Designing a minibinder against tubulin-specific chaperone A

The target is tubulin-specific chaperone A from Mesangiospermae.

Target sequence: MATMRNLKIKTGTCKRIIKELHSYEKEVEREAAKTADMKEKGADSYDLKQQENVLAESRMMVPDCRKRLEAALADLKGTLGELEESEQKSGPEIDDARRTIVEGRP

Starting binder sequence: SDEEEEIENLEGYTPSEIEMLRRFQKRKRFLKSAKKISKELKELLASGKISEEEVKAVKLALFKAYERL

The predicted pose of the binder on its target:
């Protein structure tokens, strides 16, 4: 049964995953730049392989995080829809959930 | 960067997702340790305490250990 408390919890879950996604995306940017710099400077081959593994791990986190966000957003949307069907259509929790859904769009 | 946020909250995760997150964190921690070890090896080489061949052997071992994670 959908409640405002459930909506708030699911909104919080989505917000945390969005923050994680942004963090992983920024990490990918940093590690890609570091890898490019190492290549330009002729870094040791094993050091470069180690850095390439770091970059690959960072890149893999993004699709997995997006998949988790998609599932969490679907769950949040379902809860929001149930509350709207029961005439609970406004309030800070509703507004926050709606903003979070927009923020989480691809 | 701060990576502690990736485990800070397990709310809403399935056991399979938790296992996956723990594996990624283990690999990242290993790579961070391997980087520190590689830096220490460079210092030992510069001070003459180890040879270039020993440095290469350790780096290769670290790479092979990573592949098994």
């Amino acid at each position: 049964m959908a409640t405002m408390r459930n909506l708030k919890i699911k909104t919080g879950t989505c917000k945390r995953i969005i923050k994680e996604l942004h963090s992983y995306e920024k990490e990918v940017e940093r590690e890609a730049a570091k890898t490019a710099d190492m290549k330009e400077k002729g870094a040791d081959s094993y050091d470069l392989k180690q850095q390439e593994n770091v970059l690959a791990e960072s890149r893999m986190m993004v699709p997995d995080c997006r998949k988790r966000l998609e599932a969490a957003l679907a769950d949040l949307k379902g809860t929001l829809g149930e509350l709207e069907e029961s005439e609970q259509k406004s309030g800070p929790e509703i507004d926050d959930a709606r903003r979070t859904i927009v923020e989480g769009r691809p | 960067s701060d990576e502690e946020e990736e485990i800070e909250n397990l709310e809403g995760y399935t056991p399979s997702e938790i296992e996956m997150l723990r594996r990624f964190q283990k690999r990242k921690r290993f790579l961070k340790s391997a980087k520190k070890i590689s830096k220490e090896l460079k210092e030992l080489l510069a001070s003459g305490k180890i040879s270039e061949e020993e440095v290469k052997a350790v780096k290769l071992a670290l790479f092979k250990a990573y592949e098994r994670l």

All structures and binding effects described here come from computation, and none has been measured.

Design 1. K35Q+F63N, made in the starting binder, is predicted to improve binding greatly. The start has no reliable docking position, whereas now Q35 in the binder's first helix hydrogen bonds to target Q51, and N63 in its second helix to target Q50. Neutral amides can both donate and accept hydrogen bonds, which plausibly suits these glutamines, though the two mutations cannot be credited separately. This becomes the best design so far.

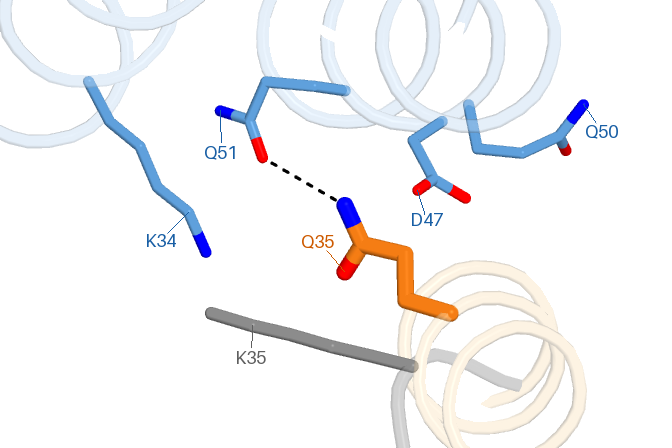
K35Q beside target K34, D47, Q50 and Q51, with the old side chain in gray, the new one in orange and target residues in blue. The close-ups each come from a single predicted structure, whose polar contacts are dashed; the description keeps to bonds found in a majority of the models.

Design 2. With Y13V+Q35E added to design 1, the modelled interaction gets weaker. Binder Y13, in a loop, hydrogen bonds to target E20 and R68 and lies against the latter; valine, short and without a hydroxyl, makes no lasting contact. E35 trades the hydrogen bond to target Q51 for a salt bridge with target K34. The binder shifts, and its new contacts around target Y46 and D47 apparently do not cover the losses. Design 1 stays.

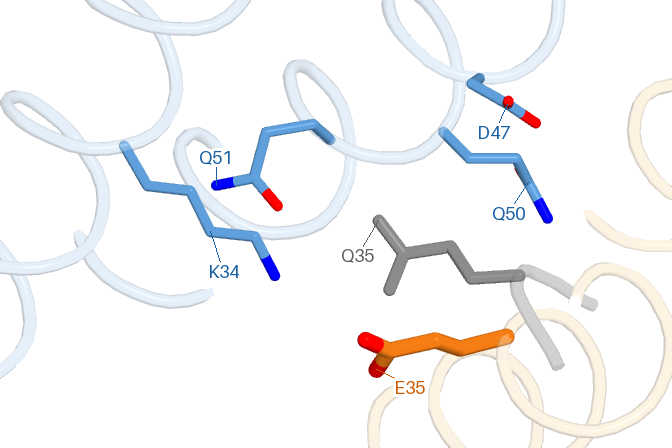
Q35E with target K34, D47, Q50 and Q51.

Design 3. D2A+Y66N is predicted to impair binding severely. Loop position 2 has no stable contact in either form. Binder Y66, in the second helix, rests on target N53 and hydrogen bonds to target E57, while the shorter asparagine only grazes N53. Losing the ring and its far-reaching hydroxyl is the likelier cause, and the pair is dropped.

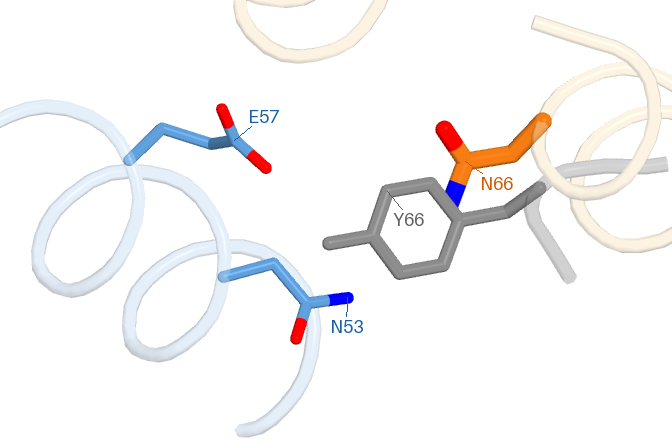
Y66N with target N53 and E57.

Design 4. E8R+R27L weakens the modelled interaction. Loop position 8 stays free of lasting contacts. Binder R27, in the first helix, lies along target E57 and forms a salt bridge with it; leucine touches target V54 and E57 but cannot pair with the charge. The binder moves, and its L31 loses target N53. This acidic spot seems to prefer a positive partner, and design 1 is retained.

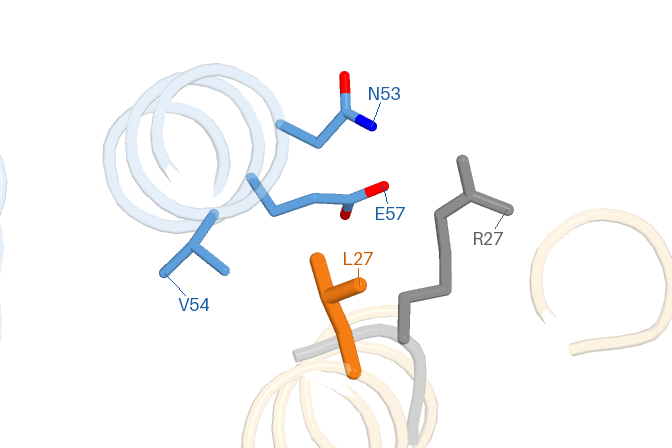
R27L with target N53, V54 and E57.

Design 5. S38F+Y66K is predicted to impair binding greatly. No dependable pose remains, so the new side chains have no contacts to interpret. The mutations remove the binder's Y66 ring and its first-helix S38, which sits against target Y46 and hydrogen bonds to target D47. Phenylalanine cannot make that bond and may be too bulky. Neither mutation is kept.

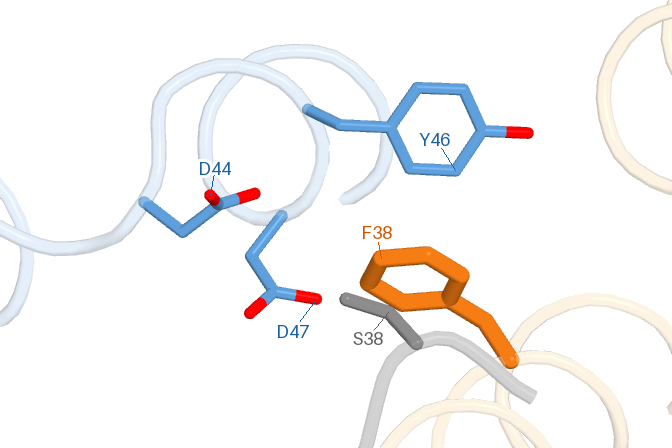
S38F with target D44, Y46 and D47.

Design 6. Under A34L+S38W, the modelled interaction gets much weaker. Binder W38 still meets target Y46, but the hydrogen bond to target D47 is gone. One helical turn away, binder position 34 merely exchanges a glancing contact with target Y46 for one with target Q50. The added bulk appears to buy little useful packing, so design 1 stands.

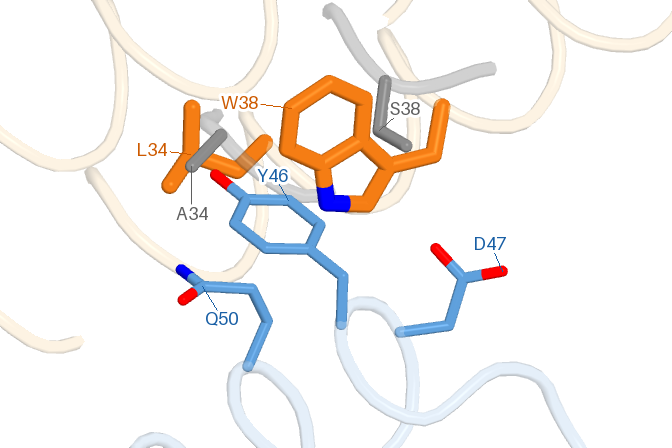
S38W and A34L with target Y46, D47 and Q50.

Design 7. K59Y+Y66K brings a large drop in predicted binding. Binder K59, in the second helix, lies against target Y46 and forms a salt bridge with target D44; tyrosine keeps only the packing. Binder K66 just brushes target N53 and, despite its charge, does not pair with target E57. The pose also moves, breaking the hydrogen bond from binder Y13 to target R68. Both mutations are discarded.

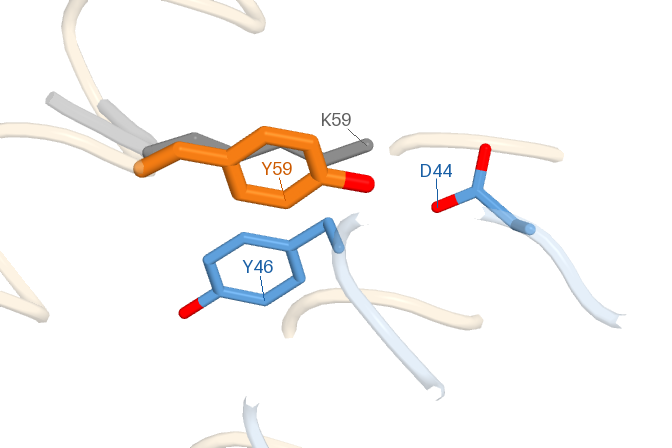
K59Y with target D44 and Y46.

Design 8. I7L+F24M is predicted to impair binding. Loop position 7 makes no stable contact before or after, and binder M24, in the first helix, covers target M60 and M61 just as F24 does. Binder Y13 moves its hydrogen bond from target R68 to the backbone of target D64. These contacts do not clearly explain the loss, although a flat, rigid ring may suit the methionines better than a flexible chain. Design 1 remains the best design so far.

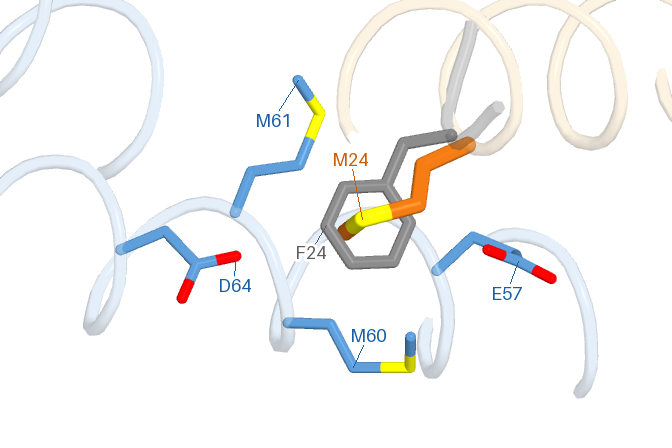
F24M with target E57, M60, M61 and D64.

Design 9. The modelled interaction gets far weaker with F24L+Y66H. Binder L24 retains target M61 but loses M60, and binder H66 only skims target N53 and E57, without tyrosine's hydrogen bond. Both replacements are smaller, so reduced reach is a reasonable explanation, even with binder L21 now touching target M61. The pair is set aside.

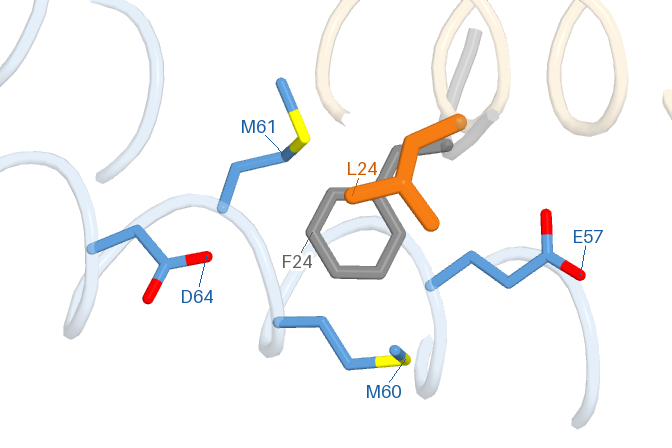
F24L with target E57, M60, M61 and D64.

Design 10. F24W+S38E is predicted to impair binding sharply. The larger binder W24 lies on target M60 and D64, giving up M61. Binder E38 hydrogen bonds to target Q50 but puts a negative charge beside target D47, serine's former partner. The binder repositions and gains salt bridges elsewhere, yet repulsion and a poorer ring fit may outweigh them. Design 1 is kept.

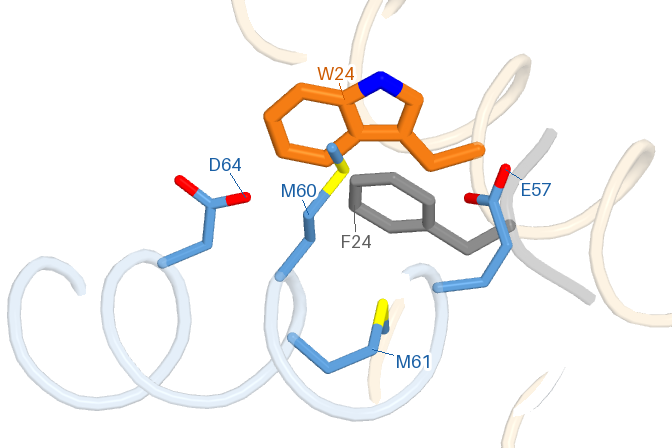
F24W with target E57, M60, M61 and D64.

Design 11. For L31I+K59A, the modelled interaction is much weaker. In the binder's first helix, I31 meets target N53 and V54 as leucine does. Binder A59 still touches target Y46 but cannot form the salt bridge to target D44. That is the visible loss, though isoleucine's branching near the backbone could also fit less well. Neither mutation goes forward.

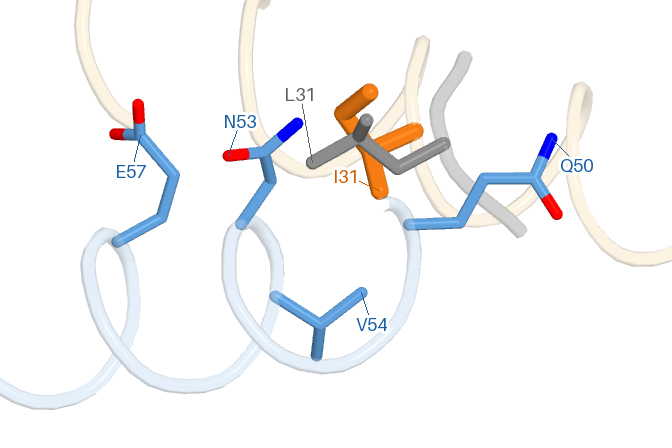
L31I with target Q50, N53, V54 and E57.

Design 12. L31F+A34K is predicted to impair binding. Binder F31 leaves target V54 and spreads over target Q50, N53 and E57, while binder K34 reaches target Y46 and hydrogen bonds to Q50. Meanwhile the unchanged binder Y66 loses both N53 and E57. The new ring may be crowding out the tyrosine, which would show how added contacts can cost existing ones. Design 1 stays in place.

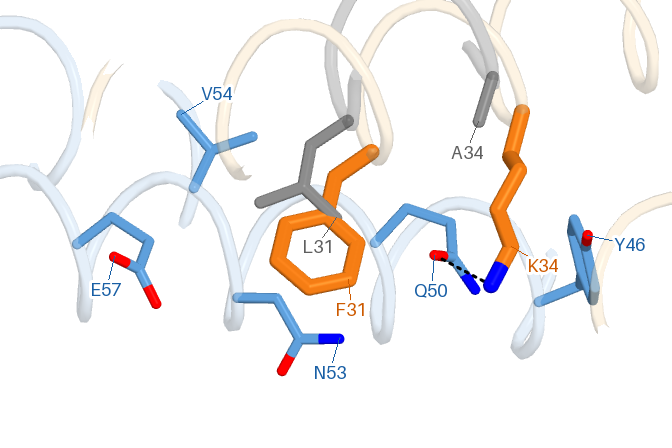
L31F and A34K with target Y46, Q50, N53, V54 and E57.

Design 13. S1E+Y66Q makes the modelled interaction far weaker. The binder's first residue has no lasting contact either way. Binder Q66 hydrogen bonds to target Q50, abandoning target N53 and E57. As with asparagine, lysine and histidine, a polar side chain seems unable to stand in for tyrosine here. The mutations are dropped.

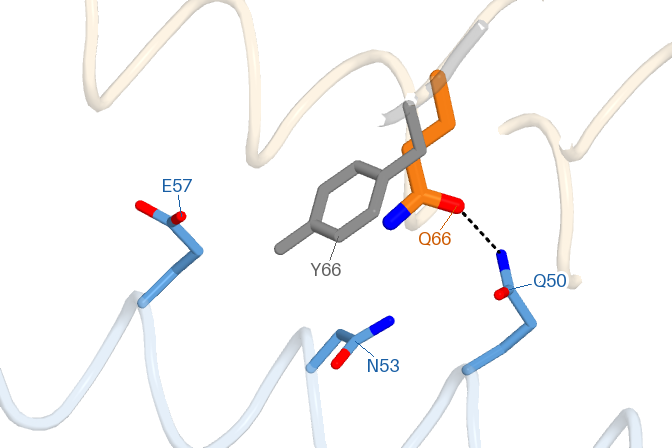
Y66Q with target Q50, N53 and E57.

Design 14. R27Y+S38L is predicted to impair binding heavily. The binder no longer settles into a trustworthy pose. It lacks both the charge that pairs with target E57 and the hydroxyl that bonds to target D47, and either loss could be responsible. Design 1 is still the best design so far.

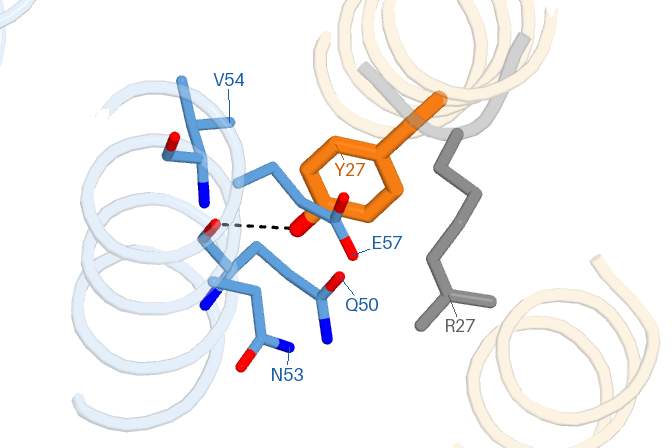
R27Y with target Q50, N53, V54 and E57.

Design 15. With N9D+K28R, the modelled interaction gets stronger. Loop position 9 forms no stable contact in either version. Binder K28, in the first helix, has a salt bridge to target E27 and lies against target E57 and M61. Arginine gives up that packing, rests on E27 and bridges to both target E27 and E31, probably because its broad guanidinium group can serve two carboxylates. Binder F24 also trades target M60 for E57. Both mutations carry forward in the new best design so far.

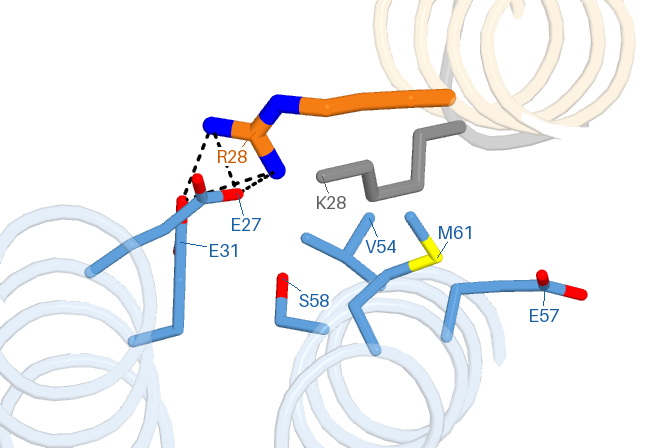
K28R with target E27, E31, V54, E57, S58 and M61.

Design 16. E5N+A65G, made on design 15, is predicted to improve binding. Binder E5, in a loop, has no lasting contact, but N5 hydrogen bonds to target S23 and E27 and sits against target Y24. Removing a negative charge may let the loop approach this acidic surface, and binder E4 gains a salt bridge to target R30. Position 65, in the second helix, stays off the interface. The links from binder K59 to target D44 and binder N63 to target Q50 disappear, so neither seems indispensable. This is now the best design so far.

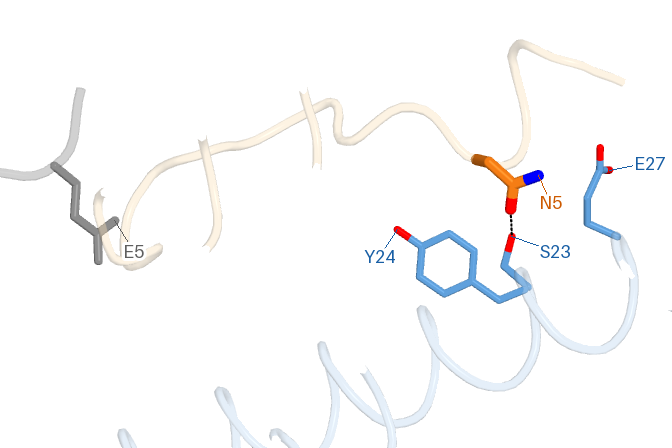
E5N with target S23, Y24 and E27, the old binder overlaid on the new pose.

Design 17. D2P+S38T, made on design 16, leaves predicted binding about the same. In the binder's loop, P2 lightly touches target S23, and E4 loses its salt bridge to target R30. Binder T38 stays against target Y46 but hydrogen bonds to target Q50 instead of D47, and further hydrogen bonds form to Y46 and Q50. Threonine, small and bearing a hydroxyl, appears tolerated, but the pair offers no clear gain and is not kept.

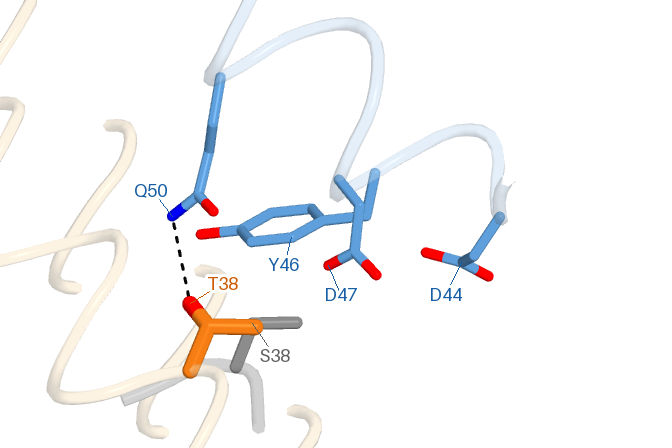
S38T with target D44, Y46, D47 and Q50.

The best design overall is design 16, carrying E5N+N9D+K28R+K35Q+F63N+A65G. Its modelled interface is confident, and its predicted binding is far better than that of the start.

Final binder sequence: SDEENEIEDLEGYTPSEIEMLRRFQKRRRFLKSAQKISKELKELLASGKISEEEVKAVKLALNKGYERL

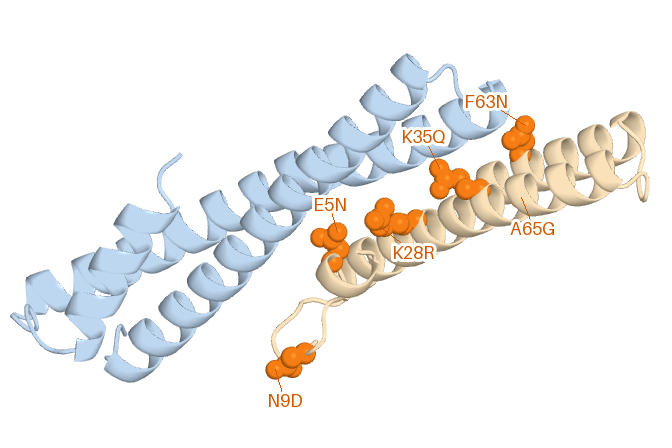
The final complex, with the target in pale blue, the binder in pale orange and side chains that differ from the start as orange spheres.

The predictions favor a binder that meets this target's acidic helical surface with positive side chains: R27 for target E57, R28 and K32 around target E27 and E31, and K42 for target D47. They favor neutral amides at binder positions 5 and 35, facing target S23 and E27 and target Q51 respectively. Packing comes from binder M20 and F24 around target M61, L31 on target N53 and V54, and K59 on target Y46. Tyrosine suits binder position 66, reaching target N53 and E57, and position 13, which ends up against target R16 and E20, while binder E17 pairs with target R68. Binder position 38 appears to need a small side chain with a hydroxyl.

Since mutations come in pairs, each preference is an inference. On that footing, the predictions argue against bulky or acidic residues at binder position 38, replacing the aromatic residues at 13, 24 and 66, removing the positive charges at 27 and 59, and reshaping L31 next to the site that Y66 occupies.